Biochemist: The target is an (S)-ureidoglycine aminohydrolase cupin domain-containing protein: MNNTTALTSAADADERWEPFVHEGVQVGEVHWLSQEIRDSGPVVSGLWRISAEAGAQLPYAVAGTEMFQVLEGEAVLEQVDGTSIKLVPGVIISLPDGYTATWRTSSDFKKFFVVA

The starting nanobody, numbered sequentially, is: QVQLQESGGGLVQAGGSLRLSCAASERIVDYLPMGWFRQGPGKEREFAAAISASNGRTYYADSVKGRFTISRDNDKNTVYLQMNSLKPDDTAVYYCAASQSSYWLLYLYKEEGFYWGQGTQVTVSS

Modelled complex:
């Protein structure tokens, strides 16, 4: 049995969501669980959510290796080679450093992520 | 464009203290994460300290932890770096930086997505 005194997500608690900003533009909201600097580099984790309207088409790129699990909603990663990855609740995916794609969603979307 | 102006650098004896200031040309200190990087002679620029915009949480490189303190004054649109117990190895040009991204911690080691100041020289004599 593990016992944790660390930060936990509060399901659907709006008070801990803040704008997620990239290059001065809000692209969804984030609920941070971890933002740490380690000897091997930074590690961040949390929940990310975006509305269907805001997430309709986004350039997707992350500096670092990202792993995430889809919690709610559906999305597609459209890859530069013309293939697509469908993201549905429960899917777990690993994206390598330097990965790029076009993000599309037709529903409100939420994921748990770790980037390192 | 956002412009950052550092001040407070100079020559100091080992064991001494200096306080650096970074004034922003626009009201950004309470909206953007801010930080300090440094570049020693013949070295690449490296992260030193940072402060988050929304919750004021501070982050430090291991080499300065316990000796340096970052702070901000939103009314003056200014970020400070208090440097205590200075060592010759702290000799560097110190750069103020402001981030444009919520992933700013991931960019600390890639130095992407920051606005940069011109730098201020700190020299620590033995």
């Amino acid at each position: 049995m593990n016992n944790t005194t660390a930060l936990t997500s509060a399901a659907d608690a709006d008070e801990r969501w803040e704008p997620f900003v990239h290059e001065g533009v809000q692209v969804g909201e984030v609920h941070w669980l971890s933002q740490e600097i380690r000897d091997s580099g930074p590690v961040v984790s949390g929940l990310w959510r975006i509305s269907a309207e805001a997430g309709a088409q986004l350039p997707y790129a992350v500096a670092g290796t990202e792993m995430f699990q889809v919690l709610e909603g559906e999305a597609v990663l459209e890859q530069v080679d013309g293939t697509s990855i469908k993201l549905v609740p429960g899917v777990i995916i690993s994206l390598p450093d330097g990965y790029t794609a076009t993000w599309r969603t037709s529903s409100d979307f939420k994921k748990f992520f770790v980037v390192a | 464009q956002v412009q950052l102006q550092e001040s407070g650098g100079g020559l100091v004896q080992a064991g001494g203290s200096l306080r650096l200031s970074c004034a922003a040309s626009e009201r950004i200190v309470d909206y953007l994460p801010m930080g300090w990087f440094r570049q020693g002679p013949g070295k690449e620029r490296e992260f030193a300290a940072a402060i988050s915009a929304s919750n004021g949480r501070t982050y430090y490189a291991d080499s300065v932890k316990g000796r340096f303190t970052i702070s901000r004054d939103n009314d003056k649109n200014t970020v400070y770096l208090q440097m205590n117990s200075l060592k010759p190895d702290d000799t560097a040009v110190y750069y103020c930086a402001a981030s444009q991204s919520s992933y700013w911690l991931l960019y600390l080691y890639k130095e992407e997505g920051f606005y940069w100041g011109q730098g201020t020289q700190v020299t620590v004599s033995s």

Structural biologist: All structures and binding effects here are model predictions, not experimental findings.

Biochemist: The first trial is L105V+Y107N, in the nanobody's CDR3. Which binds more strongly, the variant or the start?

Structural biologist: The start is predicted to, so it remains the incumbent, our best design so far. The mutations shorten a hydrophobic side chain and replace an aromatic ring with an amide. Neither design docks convincingly, so contacts cannot explain the difference.

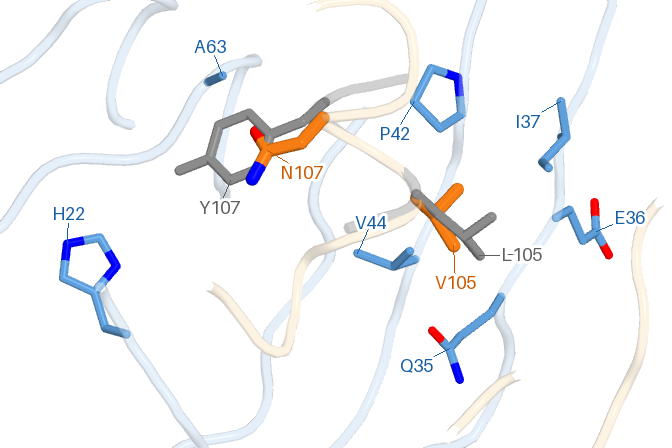
L105V+Y107N near target Q35, I37, V44 and A63, with old side chains gray, new ones orange and target residues blue. Throughout, dashed lines are the polar contacts of just the one model drawn; a bond that most other predictions lack is treated as absent in the text.

Biochemist: Suppose I say Y59F+S102R impairs recognition. True?

Structural biologist: True, as predicted. CDR2 loses a hydroxyl and CDR3 gains a long, positive side chain, with still no reliable pose to interpret.

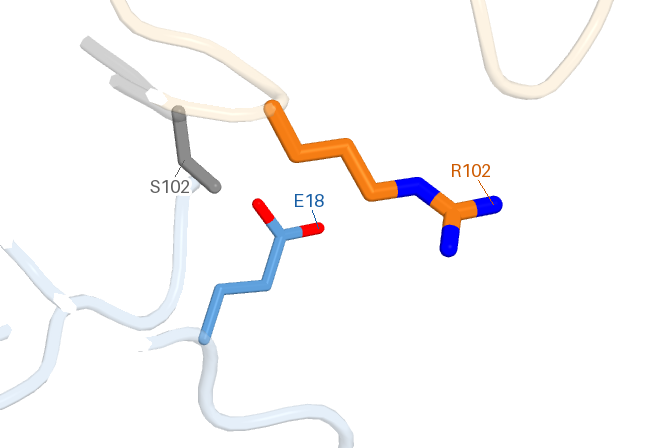
S102R near target E18, with the old binder laid onto the new pose.

Biochemist: Is L105Y+Y109F a stronger binder than the incumbent?

Structural biologist: No, it is predicted to be weaker. Adding a ring and removing a hydroxyl in CDR3 leaves the placement uncertain.

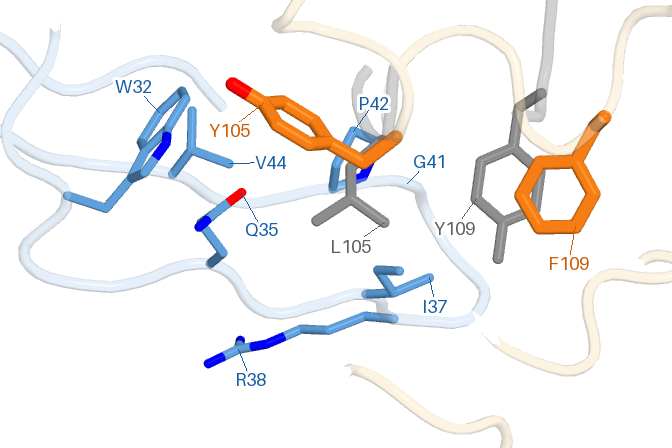
L105Y+Y109F near target W32, I37, P42 and V44.

Biochemist: Could Q100R+S101V+L106K cost the binder some grip?

Structural biologist: Yes, the modelled grip loosens. CDR3 takes on positive charge and trades a serine for a branched valine, but without a trustworthy pose I cannot say which matters.

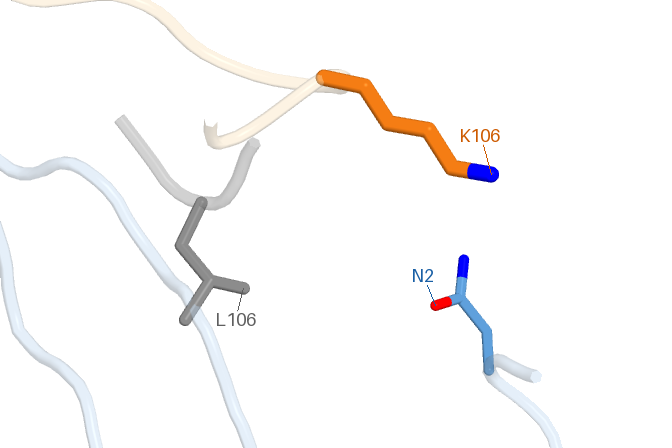
L106K near target N2, with the old binder laid onto the new pose.

Biochemist: Is W104L+L106Y an improvement or a regression?

Structural biologist: A predicted regression. This effectively moves aromatic bulk along CDR3, and the docking stays unresolved.

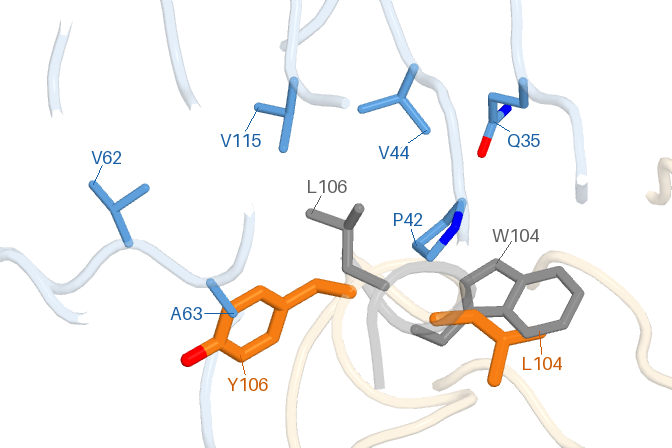
W104L+L106Y near target Q35, P42, V44 and V115.

Biochemist: How does R57T+S102M+W104T rank against the incumbent?

Structural biologist: The incumbent, still the starting design, is predicted to bind more strongly. CDR2 loses a charge, while CDR3 gains a methionine and loses a tryptophan. Again there are no dependable contacts to compare.

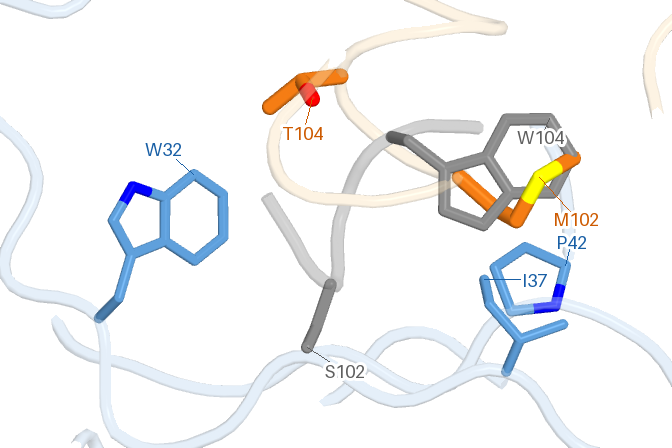
S102M+W104T near target W32, I37 and P42, with the old binder laid onto the new pose.

Biochemist: Would it be true to say R57K+Y115D impairs recognition?

Structural biologist: No, predicted recognition improves greatly, and this becomes the incumbent. A credible pose appears, with CDR3 lying against hydrophobic residues on the target's strands. Yet the binder's K57, in CDR2, only grazes target Q35, and its D115, in CDR3, makes no lasting target contact. The effect may be indirect, perhaps through loop conformation, and I cannot credit either mutation alone.

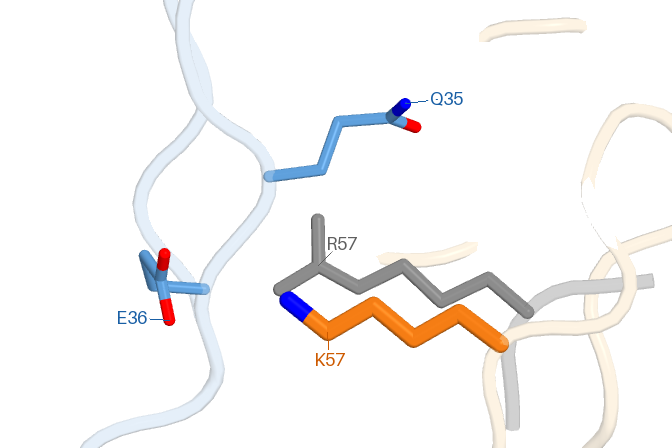
R57K near target Q35 and E36.

Biochemist: Does S102N+L106K bind more strongly than this new incumbent?

Structural biologist: No, it is predicted to be far weaker, with no reliable pose. The binder's S102 rests against target F20 and hydrogen-bonds to the V21 backbone through both its own backbone and its hydroxyl. Asparagine may not reproduce that geometry. The binder's L106 sits against target P42, V44 and V115, a nonpolar surface that would offer lysine's charge little compensation.

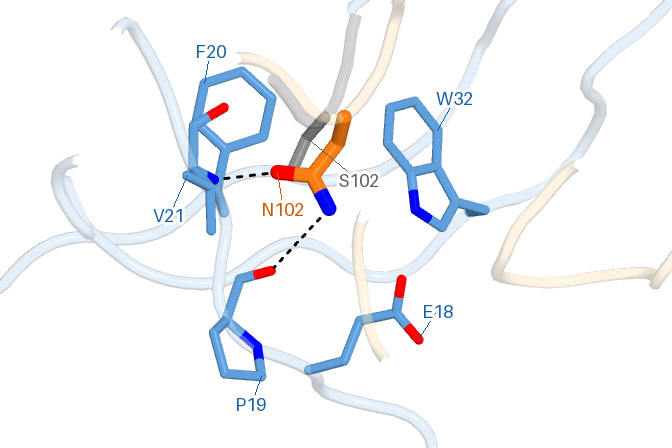
S102N near target E18, F20, V21 and W32.

Biochemist: Could S102W+L105T loosen the grip?

Structural biologist: Yes, sharply in the prediction, and the pose becomes uncertain. Tryptophan removes the hydroxyl at 102 and puts a large ring where the backbones meet. The binder's L105 lies against target Q35, I37 and V44, which the shorter, more polar threonine would probably cover less well. Either could be responsible.

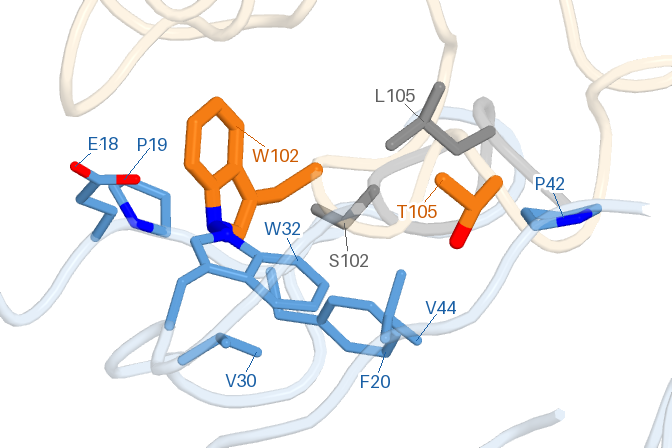
S102W+L105T near target F20, W32, P42 and V44.

Biochemist: And K57N+Y103G, improvement or regression?

Structural biologist: A large predicted regression, again without convincing docking. The binder's K57 only brushes Q35, whereas its Y103 nestles among target F20, W32, V44, F113 and V115. Glycine would leave that hydrophobic patch unfilled and make CDR3 more flexible. That is my likelier explanation, though the mutations are not separated.

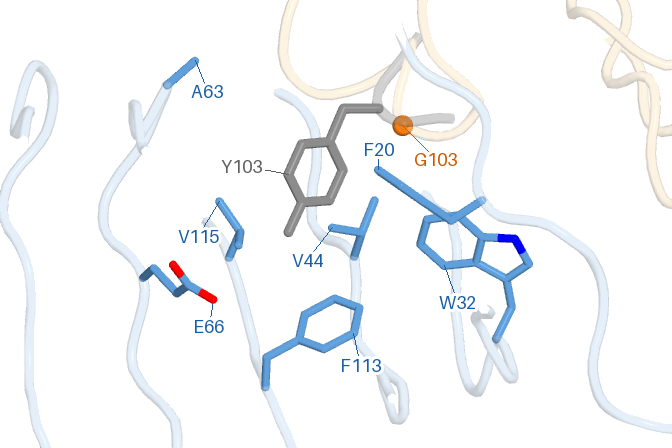
Y103G near target F20, W32, V44, F113 and V115.

Biochemist: Which binds more strongly, L105D+L106F or the incumbent?

Structural biologist: The incumbent, by a wide predicted margin. The binder's leucines together cover target Q35, I37, P42, V44 and V115, and the variant has no settled pose. Burying aspartate there would mean stripping water from a charge. Phenylalanine stays hydrophobic but may be the wrong shape.

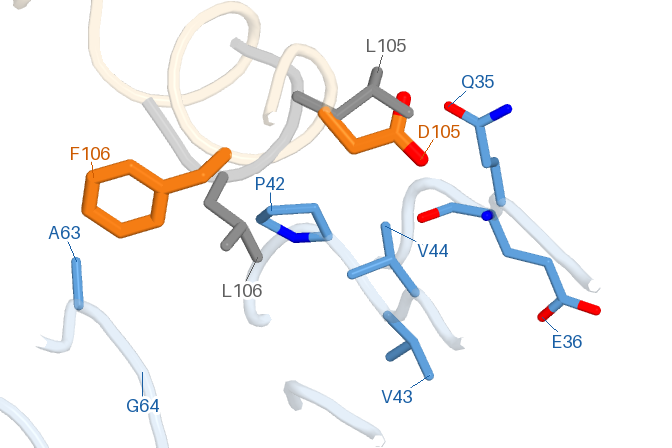
L105D+L106F near target Q35, P42, V44 and A63.

Biochemist: My next claim is that Q100E+Y103M impairs recognition. True?

Structural biologist: Not true. Predicted recognition improves, and both mutations carry forward. The binder's E100 keeps glutamine's backbone hydrogen bonds with target loop residues E23 and G24, and now also leans on E23 despite their like charges. Its M103 holds target F20, W32 and F113 but gives up tyrosine's contacts with V44 and V115. Its K57 also gains a hydrogen bond to the Q35 backbone. So position 103 need not be aromatic. Flexible methionine may let the loop settle better, although E100 could equally supply the gain.

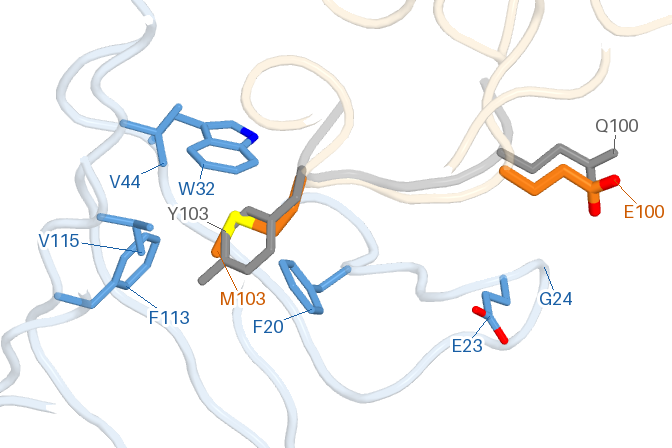
Q100E+Y103M near target F20, E23, G24, W32 and F113.

Biochemist: Is S54R+L106F stronger than that?

Structural biologist: No, it is predicted to be much weaker. In CDR2, R54 presses against target E18, which serine only grazed. The binder's F106 keeps leucine's contacts with target P42, V44 and V115 and adds A63 and A116. Elsewhere, though, framework F47 loses target I37, the binder's S101 loses its hydrogen bond to the E23 backbone, and M103 trades target W32 for V115. I infer that the larger side chains gain local contact by disturbing the fit around them.

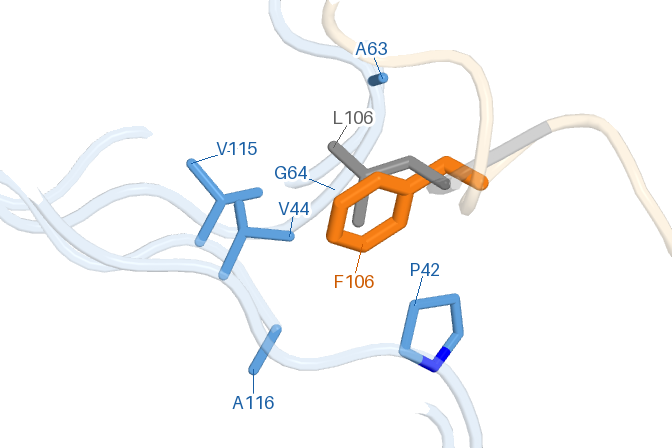
L106F near target P42, V44, A63, V115 and A116.

Biochemist: Could A53G+Y59F+L105I cost some grip?

Structural biologist: No, the predicted grip tightens, making this the incumbent. In CDR2, G53 just reaches target E18, where alanine had no steady contact. F59 stays against target Q35 and I37, without tyrosine's hydrogen bond to the Q35 backbone. The binder's I105 retains target Q35, I37, P42 and V44, dropping only E36.

Meanwhile Y31, in CDR1, gains contact with target E18, P19 and V21, while the binder's Y109 leaves P42 and its K110 loses a salt bridge to target D97. The new CDR1 packing may outweigh those losses, but no single mutation can be credited.

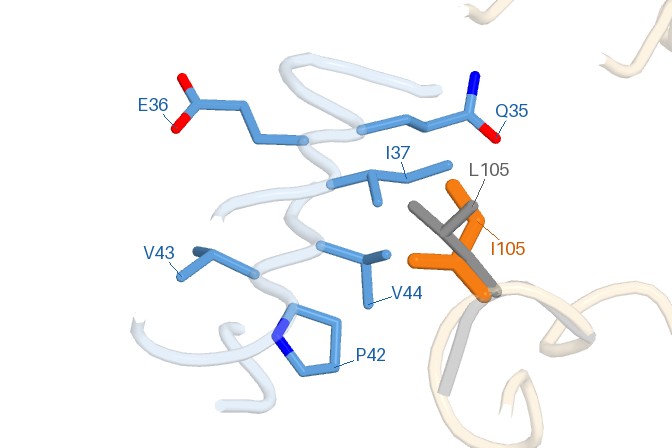
L105I near target Q35, I37, P42 and V44.

Biochemist: Is S102E+Y107F an improvement or a regression?

Structural biologist: A large predicted regression, leaving no dependable pose. Glutamate cannot donate serine's side-chain hydrogen bond to the target's V21 backbone, and it brings charge beside F20. The binder's Y107 rests on target A63, which phenylalanine could plausibly still do. I suspect position 102, though its replacements have always come with other mutations.

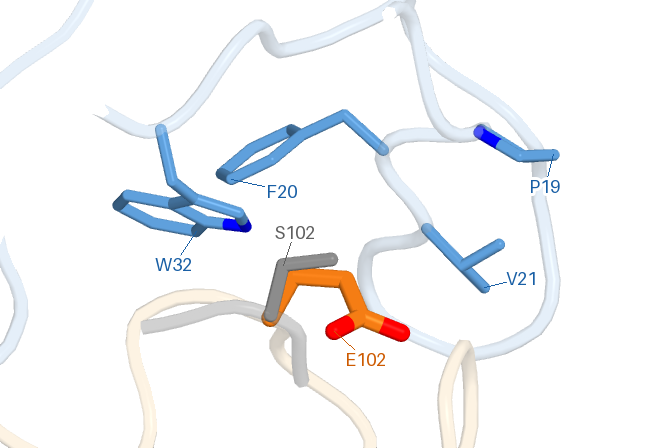
S102E near target P19, F20, V21 and W32.

Biochemist: Rank T58N+I105D against the incumbent.

Structural biologist: The incumbent is predicted to bind far more strongly. Position 58, in CDR2, has no steady target contact either way. The binder's D105 abandons isoleucine's packing on target Q35, I37, P42 and V44 and merely skims G41 and P42.

The pose shifts. The binder's N55 gains a hydrogen bond to the target's W32 backbone, K57 a salt bridge to E36, and M103 contact with V115. But F47 loses target I37, F59 loses Q35, and S54 loses its hydrogen bond to E18. The new polar contacts apparently cannot replace the hydrophobic seat.

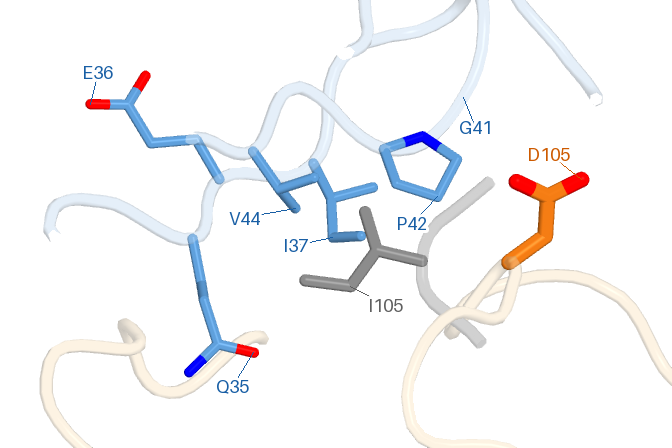
I105D near target Q35, I37, G41, P42 and V44.

Biochemist: L32M+I105V would impair recognition. True?

Structural biologist: True, and severely in the prediction. In CDR1, M32 loses leucine's contact with target V21, and neighboring Y31 lets go of E18, P19 and V21. The binder's V105, a carbon shorter than isoleucine, keeps target Q35 and V44 but no longer reaches I37 or P42. Its S102 gains packing on V21 and its Y109 on I37, seemingly too little to compensate. Both swaps are conservative, which suggests that shape matters as well as hydrophobicity.

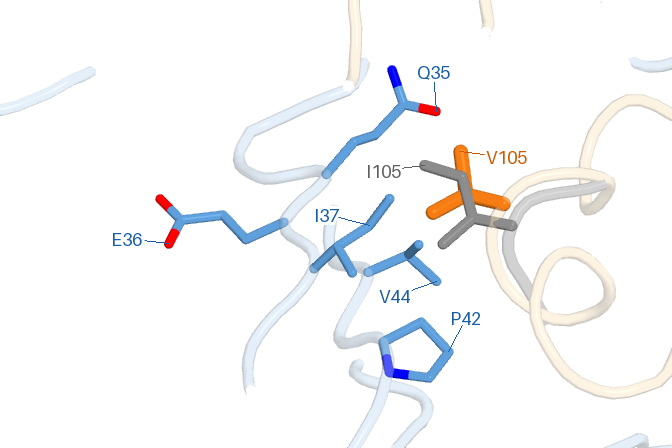
I105V near target Q35, I37, P42 and V44.

Biochemist: Which design is best overall?

Structural biologist: The one carrying A53G+R57K+Y59F+Q100E+Y103M+L105I+Y115D, with a confidently modelled interface and far better predicted binding than the start: QVQLQESGGGLVQAGGSLRLSCAASERIVDYLPMGWFRQGPGKEREFAAAISGSNGKTFYADSVKGRFTISRDNDKNTVYLQMNSLKPDDTAVYYCAASESSMWILYLYKEEGFDWGQGTQVTVSS

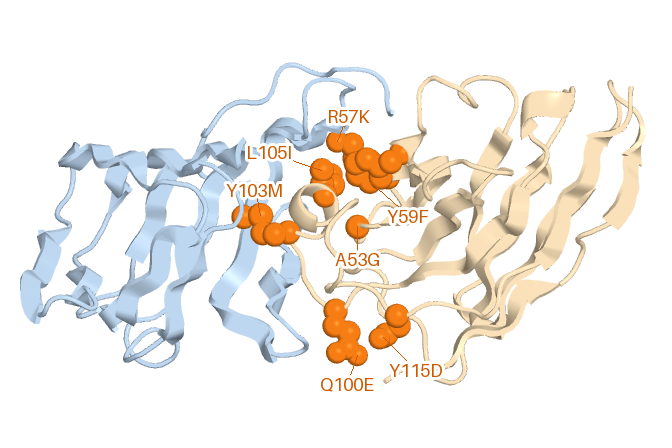
The final complex, with the target pale blue, the binder pale orange and side chains that differ from the start as orange spheres.

Biochemist: What does this target want from a binder?

Structural biologist: The predictions favor a CDR3 that combines backbone pairing with fitted hydrophobic packing. The binder's E100, S101 and S102 hydrogen-bond to the backbone of target V21, E23 and G24, with small, hydroxyl-bearing serine preferred at 102. Position 103 suits a sizeable hydrophobic residue such as methionine, against target F20, W32, V44 and F113. Isoleucine or leucine at 105 and leucine at 106 cover the surface around target I37, P42, V44 and V115.

Around that core, the binder's F47, F59, W104 and L108 gather on target I37, and its Y107 rests on A63. Its Y31 and L32 cover the target strand around V21, while S54 hydrogen-bonds to E18.

Since the mutations all come in groups, individual preferences are inferences. The predictions argue against charge at 105 or 106, larger residues at 102, glycine at 103, shorter side chains at 105, and extra bulk at 54 or 106 that gains contacts at its neighbors' expense.